Computed effects of mutations in a minibinder against ribosomal protein bL27

A lysine closes a run of greasy residues on one strand of the target, and it gives this otherwise hydrophobic stretch a positive charge. A binder that covers the site has to satisfy that charge while also covering the oily surface beside it. The target is the large ribosomal subunit protein bL27, a component of the bacterial ribosome, and the binder is a 94-residue minibinder built from helices. Both the structures and the binding effects described here come from computation, and only experiments could confirm them.

Target sequence, bL27: MAHKKGQGASRNGRDSESKRLGLKVGAGQRVSTGSILVRQRGTKWHPAVNVGRGKDDTLFALVDGIVVMKKTDRTYVSVIPQA

Starting binder sequence: SEEEEEVLLYANIATLFLHFLRLKRDVENGKISEKDAVKEMEKPASKYSKKRIEKAVDYIKKNPDEILEVFGEDKKKELEEFADFLKEYAKKIQ

Modelled complex:
């Protein structure tokens, strides 16, 4: 059984990112590796080429490049390397 | 799936078009000759089979507005030139 260290003080109750969900970039926008593209709960936007997905469904760029989006039945987000 | 295939094809087209636009600008700015620009454009295009290039040309001709949404409506002529380049390139490869 893993121990949890106790903090005597109340946890910091600051609500850091939950109120700022949504698309953070536009199509054609230049981004760098690691840039947050979408903050979401669930997969409203889907990762495609050169886009990673975090455990919290955040989408982020895997390369430097230009954001493109393709809407089918779903919306896919890709990053195209800048030439 | 067919959906995933279309998404990938779109990304391939966008990638190649970005290279094309950059090289066209380099020619206009005198940084490279037209002949050398063609050679440089063929490098990224060579990653794709003749069949893939032909599919890309067909997609561009049927769906130009989807591409122009990203690159700007003012790039319509450049997109047409790009499709023509790819069409001629496909004739040269097996």
């Amino acid at each position: 059984m893993a121990h949890k260290k106790g903090q005597g003080a109340s946890r910091n109750g600051r609500d850091s990112e939950s109120k700022r969900l949504g698309l953070k970039v536009g199509a054609g926008q230049r981004v760098s590796t690691g840039s947050i593209l979408v903050r979401q709960r669930g997969t409203k936007w889907h990762p495609a080429v050169n886009v990673g997905r975090g455990k919290d469904d955040t989408l982020f760029a895997l390369v430097d490049g230009i954001v493109v989006m393709k809407k089918t039945d779903r919306t896919y987000v890709s990053v195209i390397p800048q030439a | 799936s067919e959906e995933e295939e279309e998404v990938l094809l779109y990304a391939n087209i966008a990638t190649l078009f970005l290279h094309f636009l950059r090289l066209k600008r380099d020619v206009e700015n005198g940084k490279i000759s037209e002949k050398d620009a063609v050679k440089e454009m063929e490098k990224p295009a060579s990653k794709y089979s003749k069949k893939r290039i032909e599919k890309a040309v067909d997609y561009i001709k049927k769906n130009p507005d989807e591409i122009l949404e990203v690159f700007g409506e003012d790039k319509k002529k450049e997109l047409e030139e790009f499709a023509d380049f790819l069409k001629e390139y496909a004739k040269k490869i097996q």

The lysine is K70 of the target, and the strand leading to it runs through I66, V67, V68 and M69. Beyond it comes a polar loop, T72, D73 and R74, followed by a strand with Y76, S78 and I80, and then the tail residues Q82 and A83. In the starting model, helix 1 of the binder supplies most of the interface. Its E3 reaches the polar loop, E6 forms a salt bridge with K70, V7 and Y10 cover K70 and its neighbors, A11 meets V49, and L18, H19 and R22 lie near the tail. Helix 3 adds Y59, which hydrogen-bonds to K70. Helix 4 adds E66, a second acidic partner for K70, and V70, which rests on V68.

The R22M mutant ranks about level with the starting design, which remains the running best. R22 sits toward the end of helix 1, where its side chain lies against A83 in the target's tail. Methionine keeps only slight contact there, and the neighboring H19 also loses its contact with A83. Arginine's charge has no acidic partner on the target at this spot, which may be why a neutral side chain costs so little.

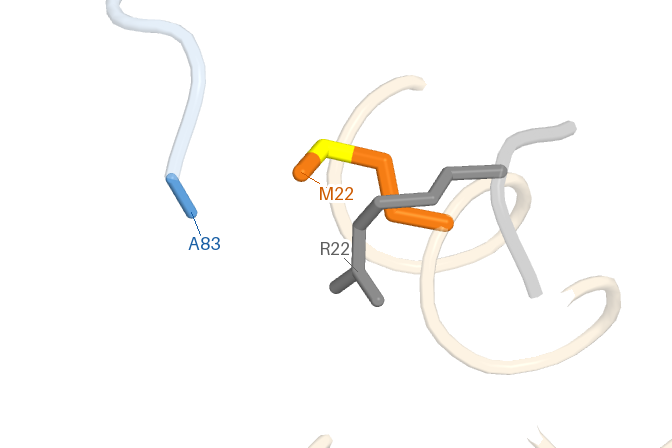
Close-up of R22M with target residue A83; the old side chain is gray, the new one orange and the target's residue blue. Only one of the repeated predictions is pictured each time, with dashes for its possible hydrogen bonds; the text counts only contacts that most of the models share.

The E3D/L18V mutant ranks far worse than the starting design, which is kept. Both residues are on helix 1. E3 hydrogen-bonds to T72 and touches Y76, although it also sits near the acidic D73, while L18 lies against Q82. The complex of this mutant is not predicted with confidence, so the new contacts of D3 and V18 cannot be read. Both mutations shorten a side chain, and lost reach is a plausible reason for the drop. Because they were made together, neither can be singled out.

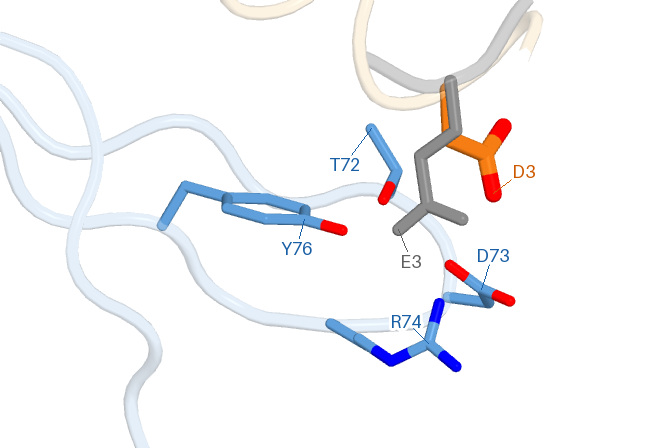
Close-up of E3D with target residues T72, D73, R74 and Y76.

The E6D mutant ranks worse than the starting design, and the mutation is not carried forward. E6, on helix 1, lies along K70 and forms a salt bridge with it. Aspartate carries the same negative charge on a side chain one carbon shorter, but here too the model of the complex is too uncertain to show where it goes. The likely explanation is that the shorter acid serves K70 less well, so that length matters here as well as charge.

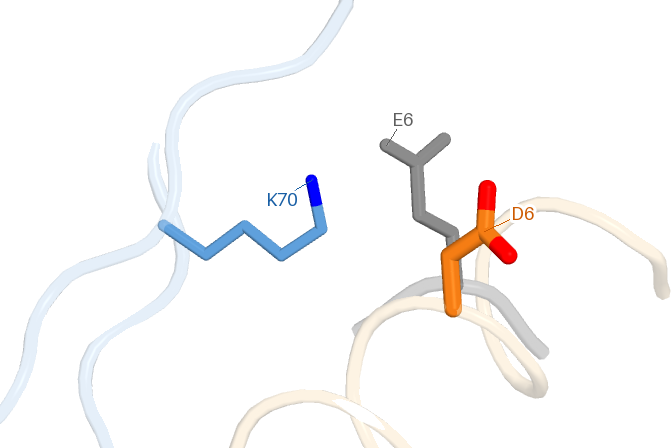
Close-up of E6D with target residue K70.

The Y10L mutant ranks far better than the starting design and becomes the running best. Position 10 is on helix 1, facing V68 and K70. Leucine touches the same two residues as tyrosine did, so the gain does not come from a new partner at this position. Elsewhere, E66 now lies against K70 as well as pairing with its charge, and E69 on helix 4 reaches A27. In exchange, E6 loses some of its contact with K70 and R22 loses its contact with A83. A compact, purely hydrophobic side chain probably suits V68 better than a bulky ring with a polar hydroxyl.

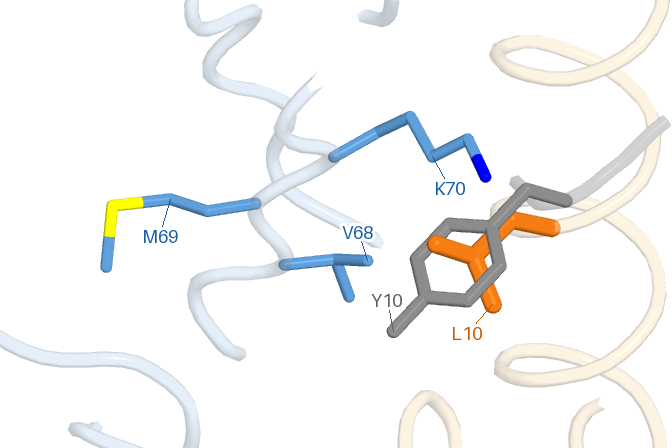
Close-up of Y10L with target residues V68, M69 and K70.

The A11V/L18Q mutant ranks better than the running best and replaces it, so both mutations are carried forward along with Y10L. A11 lies against V49 from helix 1, and valine keeps that contact with a slightly larger hydrophobic side chain. At position 18, leucine rests on I80 and Q82. Glutamine keeps both contacts, adds A83, and makes hydrogen bonds to the backbone of P81 and A83. E3 gives up its hydrogen bond to T72. The polar end of glutamine can bond to exposed backbone in a way leucine cannot, which may account for part of the gain, but the two mutations were not tested apart and the credit cannot be divided.

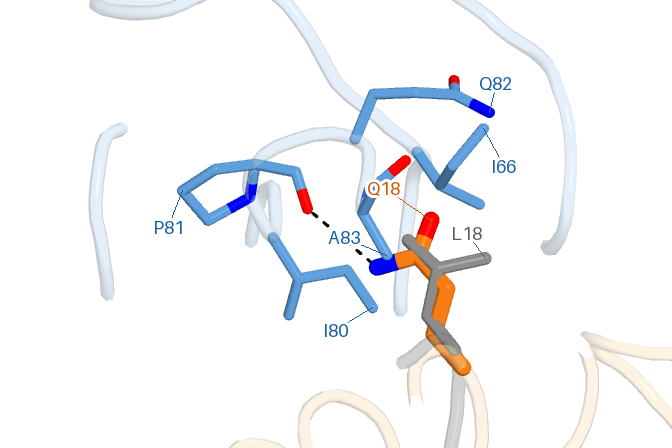
Close-up of L18Q with target residues I66, I80, P81, Q82 and A83.

The E54L/V70I mutant ranks about the same as the running best, which stays in place. E54 is on helix 3 and has no steady contact with the target, either as glutamate or as leucine. V70, on helix 4, rests on V68, and isoleucine does the same. E66 loses its contact along K70, with no visible penalty in the ranking. Valine and isoleucine are both hydrophobic and differ by a single carbon, so a small effect at position 70 is unsurprising.

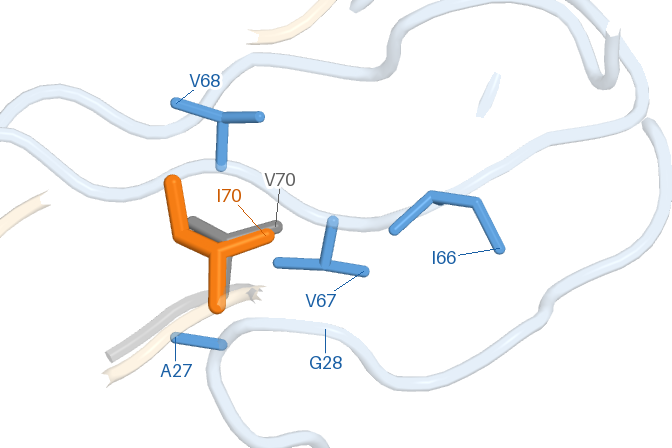
Close-up of V70I with target residues A27, G28, I66, V67 and V68.

The K75N mutant ranks level with the running best and is not adopted. K75 is in a loop of the binder and has no steady contact with the target, and asparagine makes none either. The mutation removes a positive charge from the binder, but at a place that the target does not appear to feel.

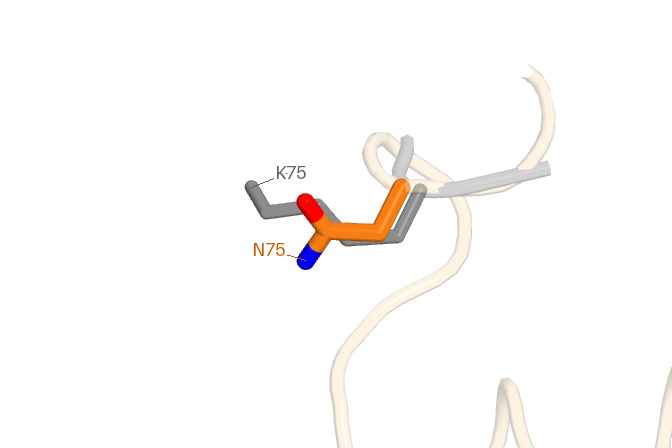
Close-up of K75N, with no target residue near enough to be drawn.

The L10W/A45L mutant ranks far worse than the running best, which is unchanged. On helix 1, W10 still covers V68 and K70, and it gains contact with M69 and a hydrogen bond to the backbone of M69. A45, on helix 2, does not touch the target, and neither does its leucine replacement. Near the tail, Q18 loses its contact with A83 and its hydrogen bond to that residue's backbone, and H19 also loses A83. One reading is that bulky tryptophan fits poorly at position 10 despite its extra contacts. A45L was changed at the same time, however, and may share the blame.

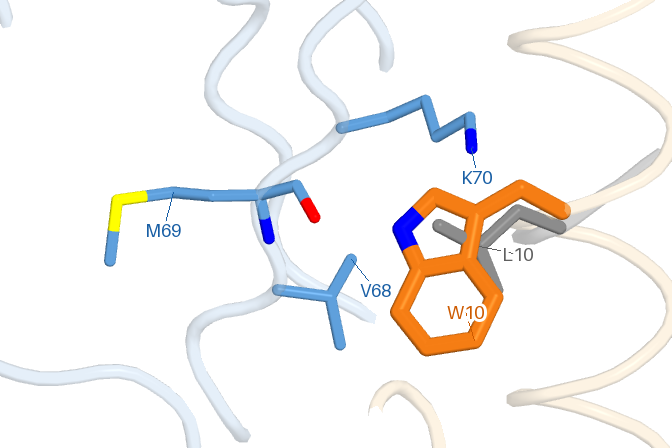
Close-up of L10W with target residues V68, M69 and K70.

The E66Y mutant is predicted to bind more weakly than the running best, so E66 is retained. This helix 4 residue lies against K70 and forms a salt bridge with it. Tyrosine still lies against the lysine and hydrogen-bonds to it, but it brings no negative charge. Y59 loses its own hydrogen bond to K70, while E6 gains contact there. The likely cost is the lost charge pairing, which a neutral hydroxyl replaces only in part.

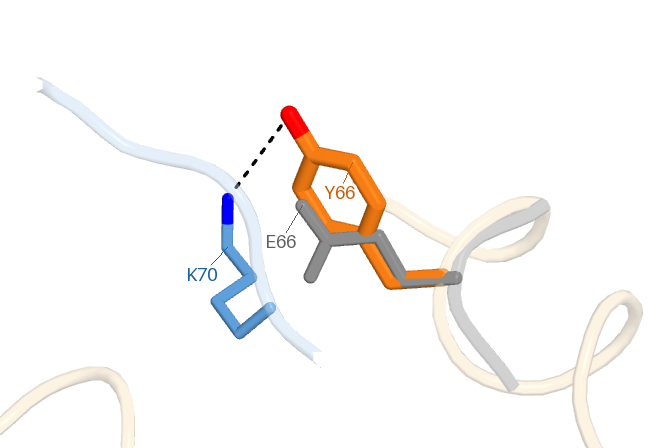
Close-up of E66Y with target residue K70.

The V70I mutant, now without any companion mutation, ranks about the same as the running best, and V70 is kept. The isoleucine on helix 4 rests on V68 just as valine does, and no other contact changes. This agrees with the earlier result in which E54L was also present: the target surface around V68 seems to accept either of these branched hydrophobic side chains.

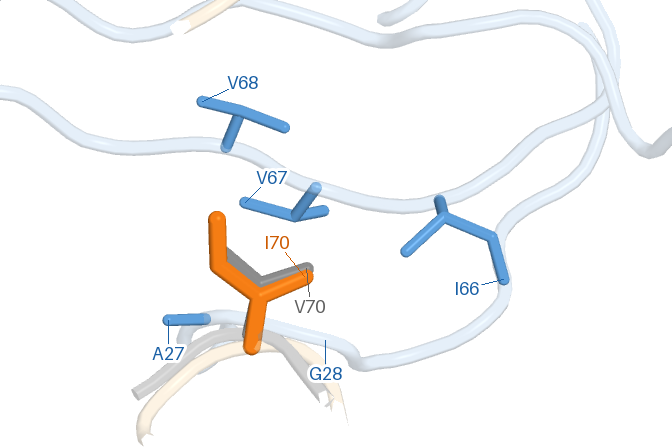
Close-up of V70I alone with target residues A27, G28, I66, V67 and V68.

The E66Y/V70Q mutant ranks far worse than the running best, and neither mutation is kept. Y66 lies against K70 but no longer has the salt bridge that E66 made. Q70 still touches V68 and adds a hydrogen bond to the backbone of M69. E6 gains contact with K70, whereas E69 loses A27. E66Y alone ranked worse, but not by this much, so V70Q seems to add a cost in this setting. A polar side chain against hydrophobic V68 is a plausible source of it, even with the new hydrogen bond.

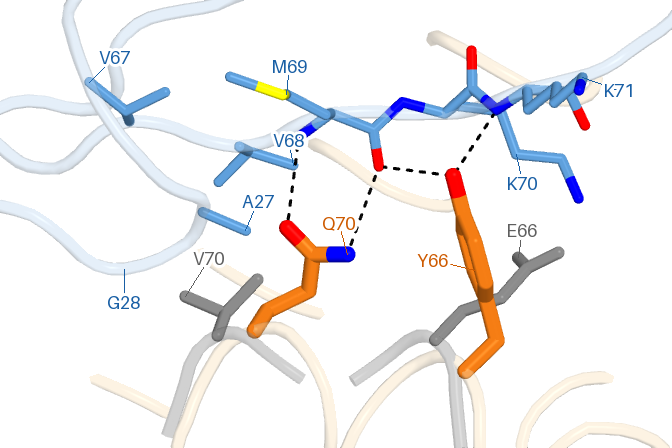
Close-up of E66Y and V70Q with target residues A27, G28, V67, V68, M69, K70 and K71.

The D84E mutant ranks level with the running best, which does not change. D84 is on helix 5 and has no steady contact with the target, and the same is true of E84. The mutation preserves the negative charge and lengthens the side chain by one carbon, a minor change at a position outside the interface.

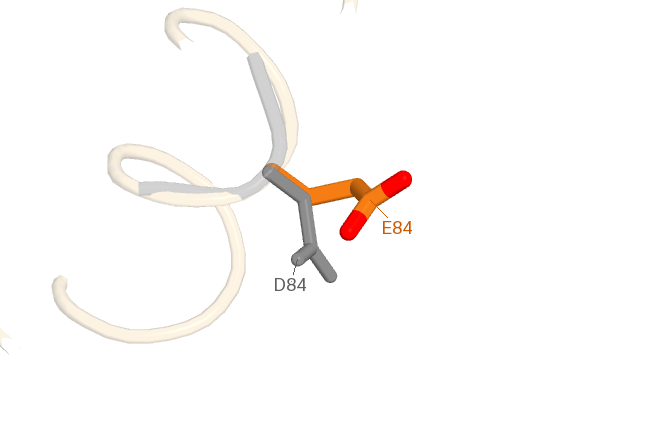
Close-up of D84E, with no target residue near enough to be drawn.

The L8I mutant ranks about the same as the running best, and L8 stays. On helix 1, L8 only grazes V49, and isoleucine loses even that slight contact. The two side chains are equal in size and equally hydrophobic, and so little of the interface depends on this position that the flat result is easy to accept.

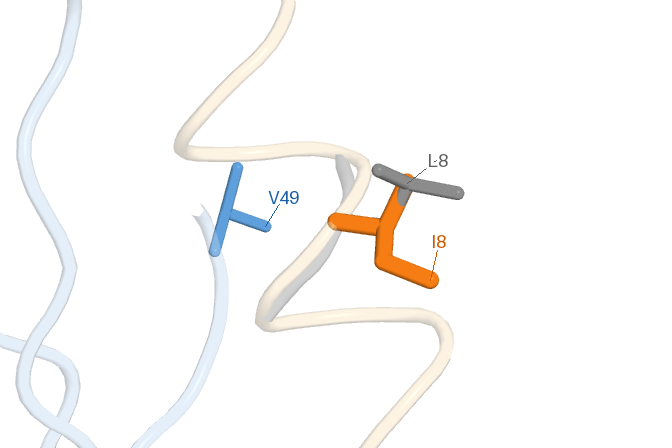
Close-up of L8I with target residue V49.

The V7E mutant ranks far worse than the running best, and V7 is retained. Valine at this helix 1 position lies against K70 and Y76. Glutamate keeps Y76 but loses K70, while making hydrogen bonds to both the side chain and the backbone of S78. Nearby, S1 and E4 gain contacts with Y76, but E3 loses its contact with T72 and its hydrogen bond to Y76. New hydrogen bonds therefore do not rescue the mutant. The probable reason is that a charged group replaces a hydrophobic one where the binder needs to cover the surface.

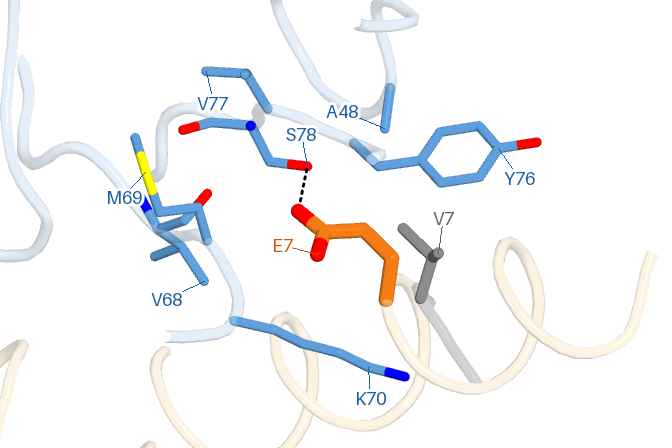
Close-up of V7E with target residues A48, V68, M69, K70, Y76, V77 and S78.

The E3R/A14L mutant is predicted to bind far more weakly than the running best, which is kept. In the running best, E3 touches T72, forms a salt bridge with R74 and hydrogen-bonds to Y76, at the price of sitting near acidic D73. Arginine reverses this arrangement: it pairs with D73 but now sits near the like-charged R74, and the bond to Y76 is gone. A14, also on helix 1, has only slight contact with V68 and I80, and leucine touches both more fully. Meanwhile Q18 loses I80 and its hydrogen bond to the backbone of A83, and V70 loses V68. The larger leucine may be displacing these neighbors, but the pair of mutations leaves the cause unresolved.

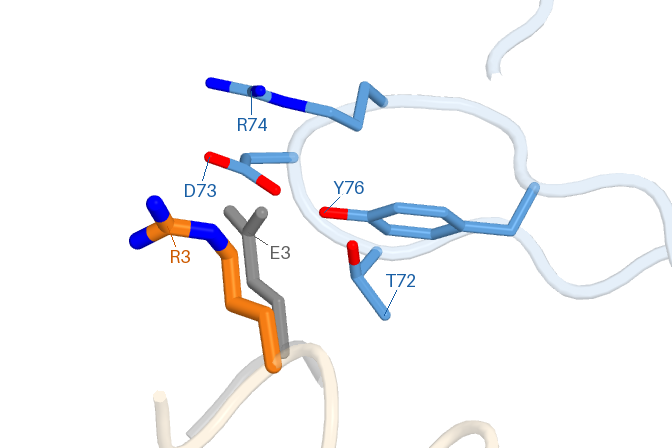
Close-up of E3R with target residues T72, D73, R74 and Y76.

The F71Q mutant ranks worse than the running best, and F71 remains. Phenylalanine on helix 4 has only slight contact with I80, and glutamine has about the same. The contacts therefore do not explain the loss. Replacing a large hydrophobic ring with a polar side chain may matter more within the binder than at the target, but nothing in the model settles this.

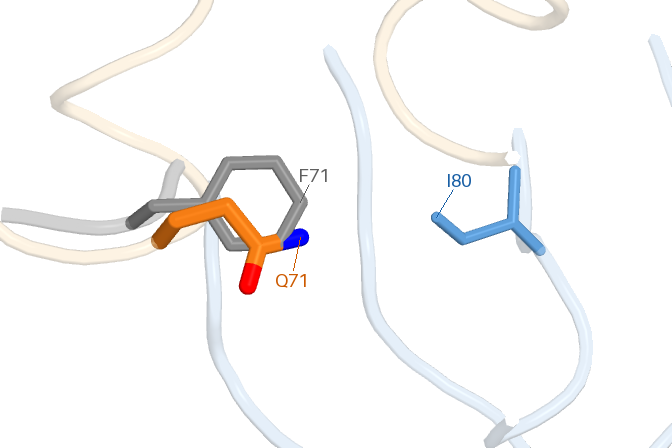
Close-up of F71Q with target residue I80.

The overall best design is therefore the A11V/L18Q mutant built on Y10L, and it ranks far better than the starting design. Its interface is predicted with confidence. It differs from the start at three positions, all on helix 1.

Best binder sequence: SEEEEEVLLLVNIATLFQHFLRLKRDVENGKISEKDAVKEMEKPASKYSKKRIEKAVDYIKKNPDEILEVFGEDKKKELEEFADFLKEYAKKIQ

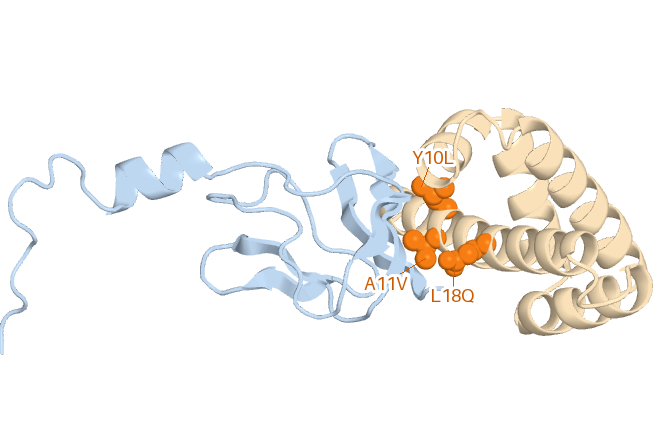
The whole final complex, with the target in pale blue, the binder in pale orange and the side chains that differ from the start as orange spheres.

Taken together, the predictions favor a binder that answers K70 with acids of the right length. E6 and E66 both form salt bridges with it in the best design, and Y59 adds a hydrogen bond. Shortening E6 to aspartate or replacing E66 with neutral tyrosine ranks worse, so glutamate is the side chain to keep at both positions.

Around that lysine, the predictions favor modest hydrophobic side chains. Leucine at position 10 is clearly preferred to tyrosine, and tryptophan did badly there, though only alongside A45L. Valine at position 7 should not give way to a charged residue. Position 70 accepts valine or isoleucine, while glutamine appears costly, at least together with E66Y. Extra hydrogen bonds at these positions did not make up for the loss of a suitable hydrophobic side chain.

At the edges, polar groups have a clearer place. Glutamine at position 18 reaches the backbone of P81 and A83, and it arrived in a better-ranked mutant together with valine at position 11, which covers V49. E3 suits the mixed charges of the T72 to R74 loop by pairing with R74. Both replacements tried there came in mutants that ranked far worse, but always with a second mutation, so the case for E3 is suggestive only. The same caution applies to enlarging A14.

F71 is worth keeping even though its contact with the target is slight. Positions 8, 22, 75 and 84 tolerated the single changes tried, so they offer freedom but little expected gain from those changes.